The target is an M67 family metallopeptidase from a Chloroflexota bacterium.

Target sequence: MKLSNTQLAQLIAHARRDAPNETCGLIGGKDQRALKIYPLKNTHATPRVNFYADPLELLAAFRDIEANGWEHLAIYHSHCATEAYPSETDIARAYYPDAAHLIISLADPEQPRTRAFRISAGQVTEISVEVSAAQ

Starting nanobody, numbered sequentially along the chain: QVQLQESGGGLVQAGGSLRLSCAASGSISSILYVGWYRQAPGKQRELVAVILIGGTYEADSVKGRFTISRDNAKNTVYLQMDSLRPEDTAVYYCNALVARRFLRDYWGQGTQVTVSS

The two are predicted to dock like this:
């Protein structure tokens, strides 16, 4: 999947702003290129180690993606203390098998890591993330 | 393709109950959410309730009276409508958003609910 430097900076900034709570959101786009980031409220009871996107905000984001004729490219969340790799919980809750799962790790706060995965039927496959200067 | 088949509408007295059903068929694993909307004469279509994989929402105007639920074995979403009021009279539409390559919006044909005083 393809991100601009500005989009990657937005994802990292969202993760840093919400730490030590996990952030979450959607990415809409076309032809594997991210076009809009949808930050969502994490309403999970234990948000430091889990995420649960607010249902009304999630619906509104899906509606906006549809209205633009885009794809649901990715769901994203942050790991504030662990590596950018899906946990057992992330795998069990992978409800969007056709979208990328993008994880932002702040385990090294000076060097955030962003990795993307496809998760289907408990199987995890890493996807390349291309970051470009072009908008 | 996803197909939506609605049932359960009709005429009911105020204070009564109805259960609307929305049966989904086809590429069901691609459905991101199923929702119920309603449209009264002369008014805009409004969201009543939605069920997503991650949770549910019911509109404030129906909270405590209407409950959205699903039966995964039957691939059917229900709207249980209790304590019905004349202002609940509307055409009720089932809606599904499906993720194939692009997001696609599917609507049922609507079912009339009429609540008499």
């Amino acid at each position: 999947m393809k991100l601009s430097n500005t989009q990657l900076a937005q994802l990292i900034a969202h993760a840093r702003r919400d730490a030590p709570n996990e952030t979450c959101g959607l990415i809409g786009g076309k032809d594997q290129r991210a076009l809009k980031i949808y930050p969502l409220k994490n309403t999970h009871a234990t948000p430091r180690v889990n995420f649960y996107a607010d249902p009304l905000e999630l619906l509104a984001a899906f509606r906006d993606i549809e209205a633009n004729g885009w794809e649901h490219l990715a769901i994203y969340h942050s790991h504030c203390a662990t590596e950018a790799y899906p946990s057992e919980t992330d795998i069990a809750r992978a409800y969007y098998p056709d979208a990328a799962h993008l994880i932002i790790s702040l385990a090294d706060p000076e060097q955030p890591r962003t990795r993307a995965f496809r998760i289907s039927a408990g199987q995890v496959t890493e996807i390349s993330v291309e970051v470009s200067a072009a908008q | 393709q996803v197909q939506l088949q609605e049932s359960g509408g009709g005429l009911v007295q105020a204070g009564g109950s109805l259960r609307l059903s929305c049966a989904a068929s086809g590429s069901i694993s691609s459905i991101l959410y199923v929702g119920w909307y309603r449209q009264a004469p002369g008014k805009q279509r409004e969201l009543v309730a939605v069920i997503l994989i991650g949770g549910t929402y019911e509109a404030d105007s129906v909270k405590g009276r209407f409950t959205i639920s699903r039966d995964n074995a039957k691939n059917t979403v229900y709207l249980q409508m209790d304590s019905l009021r004349p202002e609940d009279t509307a055409v009720y539409y089932c809606n599904a958003l499906v993720a194939r390559r692009f997001l696609r919006d599917y609507w049922g044909q609507g079912t009339q609910v009429t609540v008499s005083s």

Every structure and change in binding described here is a computed prediction, not a measurement.

## Mutant 1: positions 95 and 105

In the binder's CDR3, Asn95 hydrogen-bonds to target Arg63, while Asp105 forms a salt bridge with that arginine and lies against the like-charged Glu66. Could you say whether Asn95Ile + Asp105Asn is favourable for binding?

Prediction: Neutral, and the starting design stays.

Both links to Arg63 disappear, but Asn105 hydrogen-bonds to Glu66, and binder Leu103 reaches target His72. Relief from charge repulsion may offset the lost bonds.

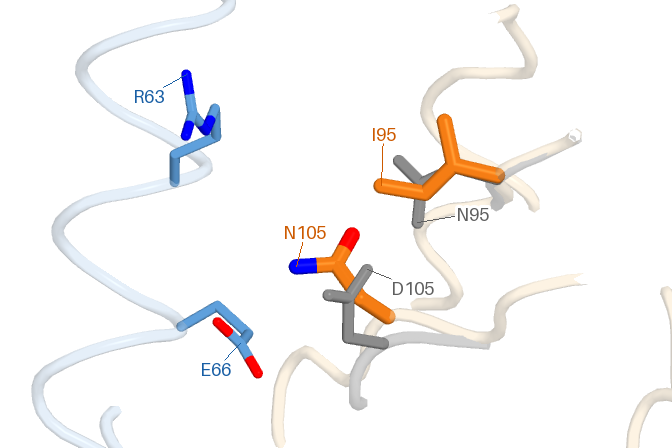
Asp105Asn + Asn95Ile beside target Arg63 and Glu66, with old side chains gray, new ones orange and target residues blue. Dashes in these pictures mark polar contacts in a single prediction; the description keeps to bonds found in a majority of the models.

## Mutant 2: position 57

Binder Tyr57, in CDR2, rests on target Leu56. True or false: Tyr57Gln changes binding very little.

Prediction: False; binding deteriorates, and the mutation is dropped.

The binder can no longer be placed reliably on the target. A polar glutamine is probably a poorer cover for leucine than an aromatic ring.

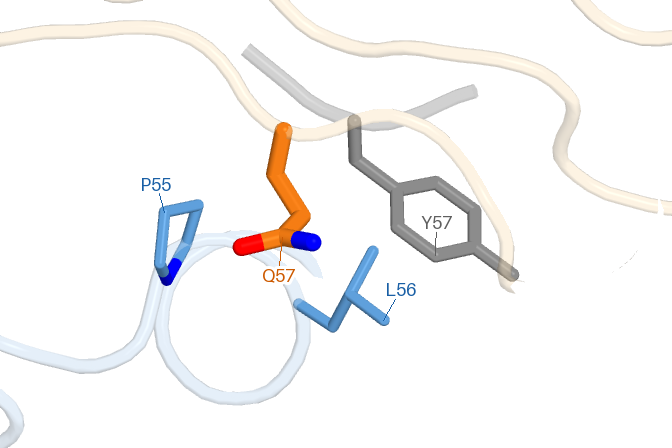
Tyr57Gln near target Pro55 and Leu56.

## Mutant 3: positions 32 and 33

In CDR1, Leu32 touches target Phe62 and Tyr96. Binder Tyr33 lies against target Leu59 and Arg63, hydrogen-bonding to the latter. Does Leu32Phe + Tyr33Met hold onto the target as well as before?

Prediction: Yes, about as well, so neither mutation is kept.

Phe32 has the same partners as leucine, while Met33 retains only Leu59. Elsewhere, binder Arg100 and Arg101 gain salt bridges to target Asp98 and Glu71, respectively, and some packing on Leu58 and Glu66 is lost. These shifts may cancel.

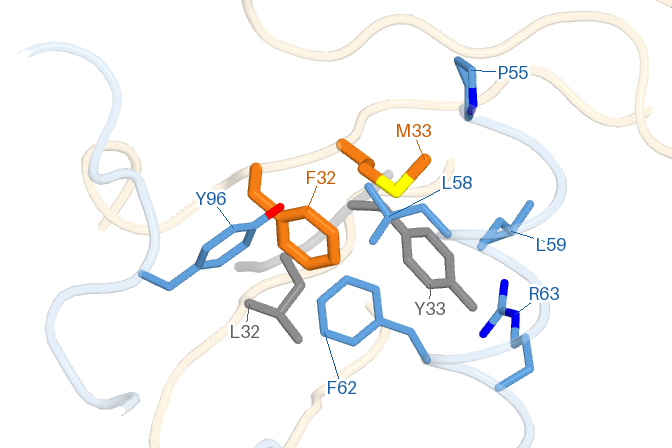
Tyr33Met + Leu32Phe among target Leu59, Phe62, Arg63 and Tyr96.

## Mutant 4: positions 32 and 57

Binder Leu32 sits against target Phe62 and Tyr96, and binder Tyr57 against Leu56. After Leu32Met + Tyr57Ile, does the binder attach better?

Prediction: No, about as before, and the starting design remains.

Met32 additionally reaches target His72. Ile57 spans Pro55, Leu56 and Leu59, although binder Leu47 loses touch with Leu59. Set beside the glutamine result, this suggests that position 57 needs hydrophobic bulk, not necessarily a ring.

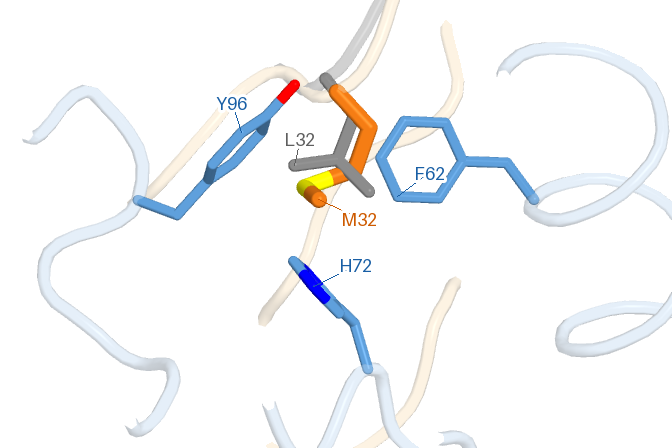
Leu32Met with target Phe62, His72 and Tyr96.

## Mutant 5: position 53

Ile53, in the binder's CDR2, leans on target Tyr95. Could Ile53Glu cost the binder some of its grip?

Prediction: No, the grip stays much as before, and the mutation is not adopted.

Glu53 still lies against Tyr95. Its carbon stem may supply the contact while the charge faces water.

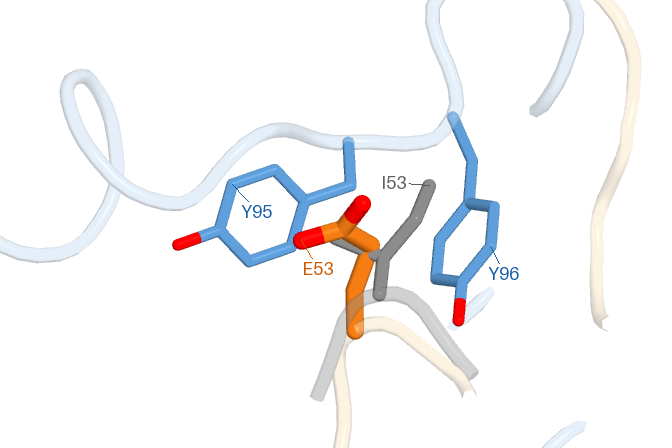
Ile53Glu beside target Tyr95 and Tyr96.

## Mutant 6: positions 56 and 95

Binder Thr56, in CDR2, only grazes target Tyr52 and Pro55, while binder Asn95 hydrogen-bonds to Arg63. Is there any binding penalty from Thr56Ile + Asn95Leu?

Prediction: Yes, a penalty, so both are discarded.

The modelled arrangement becomes uncertain, and either mutation could be responsible. Losing the Asn95 hydrogen bond is not a sufficient explanation, since the first mutant tolerates that loss.

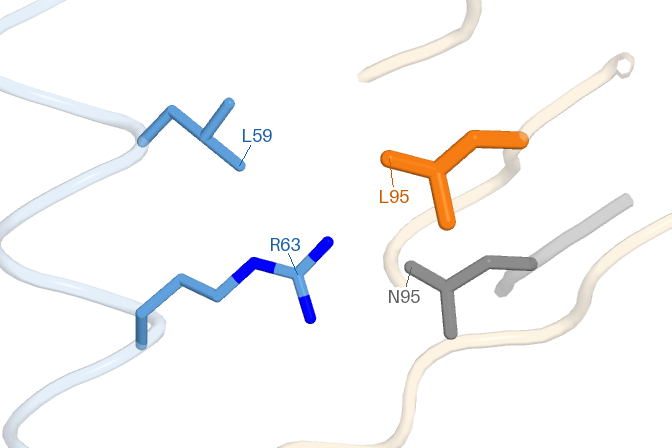
Asn95Leu near target Leu59 and Arg63.

## Mutant 7: position 32

Binder Leu32 contacts the aromatic rings of target Phe62 and Tyr96. Would you call Leu32Tyr a favourable change?

Prediction: Yes, favourable. This becomes the best design so far.

Tyr32 keeps both partners and also presses against target His72, forming a hydrogen bond with it. Phenylalanine and methionine bring no gain in their double mutants, so the likely advantage is a ring for packing combined with a hydroxyl for the histidine.

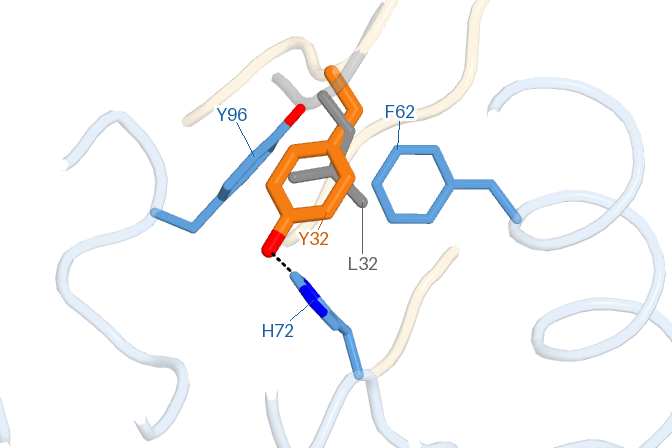
Leu32Tyr among target Phe62, His72 and Tyr96.

## Mutant 8: positions 57 and 103

Binder Tyr57 covers target Leu56, and Leu103 in CDR3 nestles among target Phe62, Ile65, Glu66 and His72. True or false: compared with the best design so far, Tyr57Glu + Leu103Ser makes little difference.

Prediction: False; binding deteriorates greatly, and the pair is rejected.

No dependable binding position emerges. Both mutations put polar groups on largely hydrophobic surfaces, and serine is too small to fill leucine's space. Both may hurt, though their shares cannot be separated.

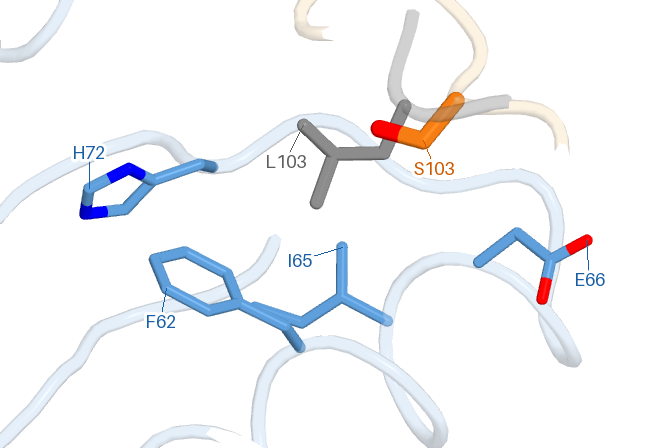
Leu103Ser with target Phe62, Ile65, Glu66 and His72.

## Mutant 9: positions 32 and 54

Binder Tyr32 engages target Phe62, His72 and Tyr96, while the backbone of Gly54 in CDR2 hydrogen-bonds to target Tyr52. Does Tyr32Thr + Gly54Asn hold on as well as before?

Prediction: No, it holds on less well. Tyr32 and Gly54 stay.

Thr32 reaches only Phe62, whereas Asn54 preserves the backbone bond and adds contact with target Tyr95. The shorter side chain at 32 is the likelier cause, although it is not tested alone.

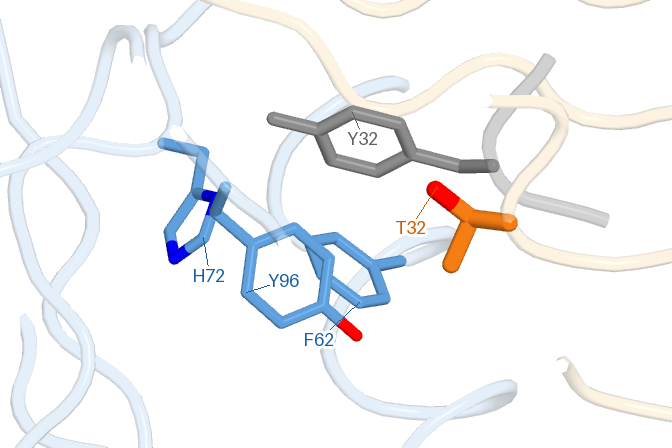
Tyr32Thr beside target Phe62, His72 and Tyr96.

## Mutant 10: positions 102 and 105

In CDR3, Phe102 lies on target Trp70 and Glu71, and Asp105 pairs with target Arg63 close to Glu66. Does the binder attach better after Phe102Asn + Asp105Glu?

Prediction: Yes, it attaches better, and both mutations are carried forward.

Asn102 trades the ring's packing for a hydrogen bond to the backbone of target Gly69. Glu105 keeps the salt bridge and adds a backbone hydrogen bond to Glu66, despite their like charges. Binder Ile53 also gains target Tyr96. The new hydrogen bonds may anchor CDR3, but neither mutation can be credited alone.

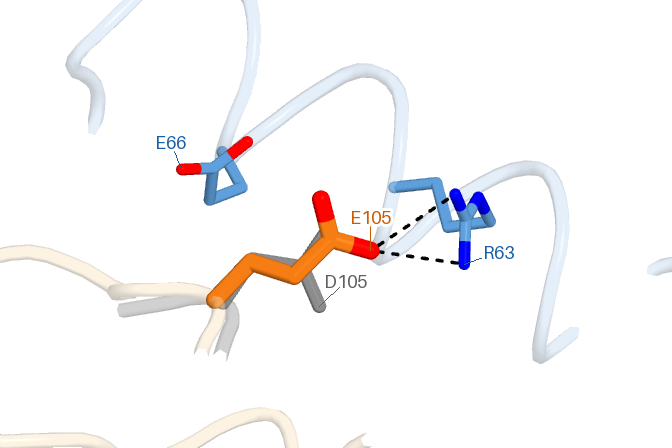
Asp105Glu next to target Arg63 and Glu66.

## Mutant 11: positions 33 and 104

Binder Tyr33 now sits on target Leu59 and Phe62 and hydrogen-bonds to Arg63. Arg104, in CDR3, merely brushes target Glu66. Could Tyr33Arg + Arg104Tyr loosen the grip?

Prediction: Yes, the grip loosens severely, and the pair is set aside.

The model finds no convincing placement. A plausible cause is Arg33, which would bring positive charge onto a hydrophobic patch beside the target's own Arg63.

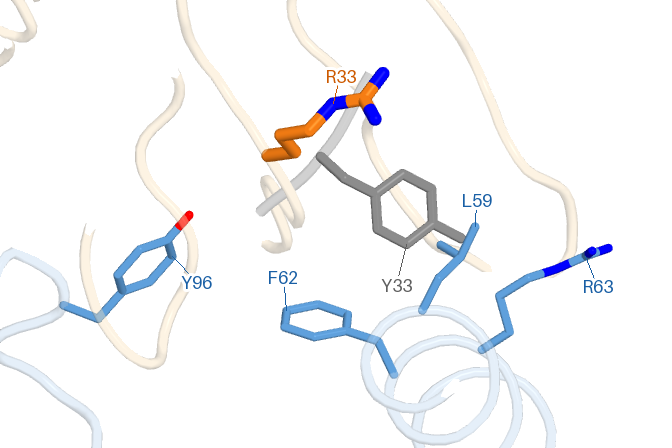
Tyr33Arg among target Leu59, Phe62, Arg63 and Tyr96.

## Mutant 12: position 101

Arg101, in the binder's CDR3, makes only glancing contact with target Glu71. Any binding penalty from Arg101Lys?

Prediction: None, and no bonus either, so the best design so far is unchanged.

Lys101 settles against Glu71 without forming a salt bridge. The two positive side chains seem interchangeable here.

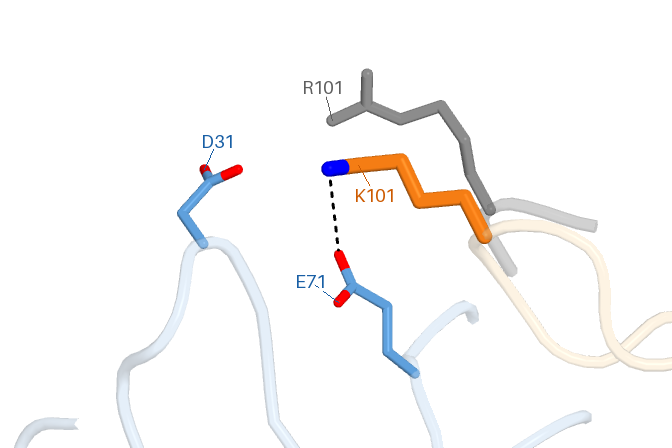
Arg101Lys near target Asp31 and Glu71.

## Mutant 13: positions 101 and 102

Binder Arg101 skims target Glu71, and binder Asn102 hydrogen-bonds to the backbone of Gly69. Is Arg101Lys + Asn102Arg favourable for binding?

Prediction: Yes, favourable, and both mutations are kept.

Lys101 lies against Glu71 and Arg102 against Gly69, while binder Asn95 loses its hydrogen bond to Arg63. Since Arg101Lys alone is neutral, the gain probably comes from Arg102, whose positive charge may suit the acidic surroundings of target Glu66 and Glu71.

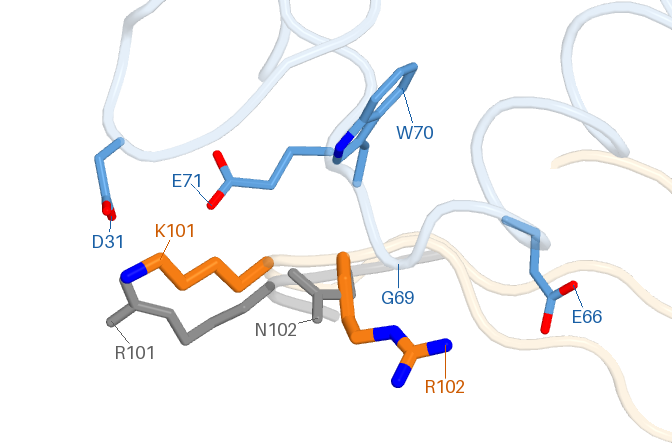
Asn102Arg + Arg101Lys with target Asp31, Glu66, Gly69, Trp70 and Glu71.

## Mutant 14: position 104

Binder Arg104 has only marginal contact with target Glu66. True or false: Arg104Tyr on its own changes binding very little.

Prediction: False; binding improves, making this the best design so far.

Tyr104 hardly meets Glu66 either, but binder Arg102 gains a hydrogen bond to that residue's backbone. The benefit may be indirect, through the shape of the loop. It also points to Tyr33Arg as the problem in mutant 11, although the neighbouring residues have since changed.

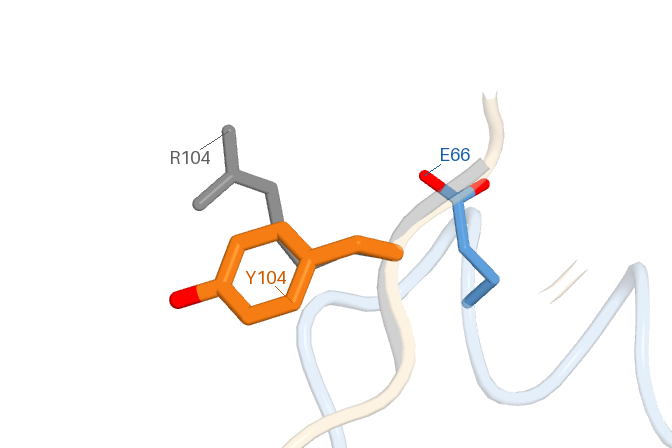
Arg104Tyr near target Glu66.

## Mutant 15: positions 53 and 97

Binder Ile53 touches target Tyr95 and Tyr96, and Leu97 in CDR3 touches target Phe62 and Glu66. Does Ile53Pro + Leu97Met hold onto the target as well as before?

Prediction: Yes, and even better. Both mutations are retained.

Pro53 contacts only Tyr95, and Met97 lies along Arg63 and Glu66, giving up Phe62. The contacts do not explain the gain. Proline may stiffen CDR2, or flexible methionine may fit better.

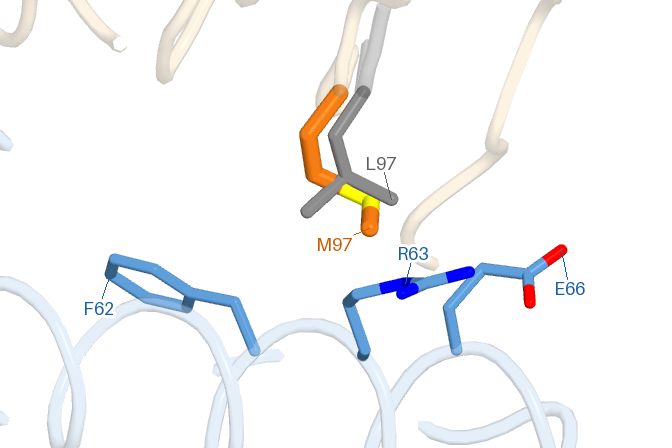
Leu97Met with target Phe62, Arg63 and Glu66.

## The final design

The best design overall carries Leu32Tyr + Ile53Pro + Leu97Met + Arg101Lys + Asn102Arg + Arg104Tyr + Asp105Glu, with position 102 originally a phenylalanine. It is predicted to bind far better than the start, with a confidently modelled interface.

Final sequence: QVQLQESGGGLVQAGGSLRLSCAASGSISSIYYVGWYRQAPGKQRELVAVILPGGTYEADSVKGRFTISRDNAKNTVYLQMDSLRPEDTAVYYCNAMVARKRLYEYWGQGTQVTVSS

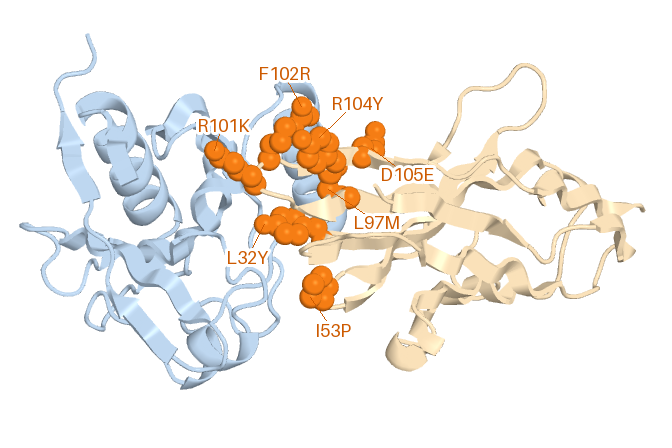
The final complex, with the target pale blue, the binder pale orange and side chains that differ from the start as orange spheres.

## What this target wants

The predictions favour hydrophobic cover for the target's helical face from Pro55 to Ile65. Binder Tyr33, Leu47, Val50, Leu52, Tyr57 and Leu103 provide it. At binder position 32 they favour tyrosine, which joins target Phe62 and Tyr96 while hydrogen-bonding to His72.

Around this patch they favour polar partners. Binder Tyr37 hydrogen-bonds to target Arg63, Glu105 forms a salt bridge with it, and Arg102 ends up in a salt bridge with target Glu66. Tyrosine is preferred to arginine at binder position 104, and Pro53 and Met97 help as a pair. Position 101 accepts either lysine or arginine.

The predictions argue against a polar replacement for Tyr57. With less certainty, because the evidence comes from double mutants, they also discourage small polar residues at 32 or 103, positive charge at 33, and the combination Thr56Ile + Asn95Leu.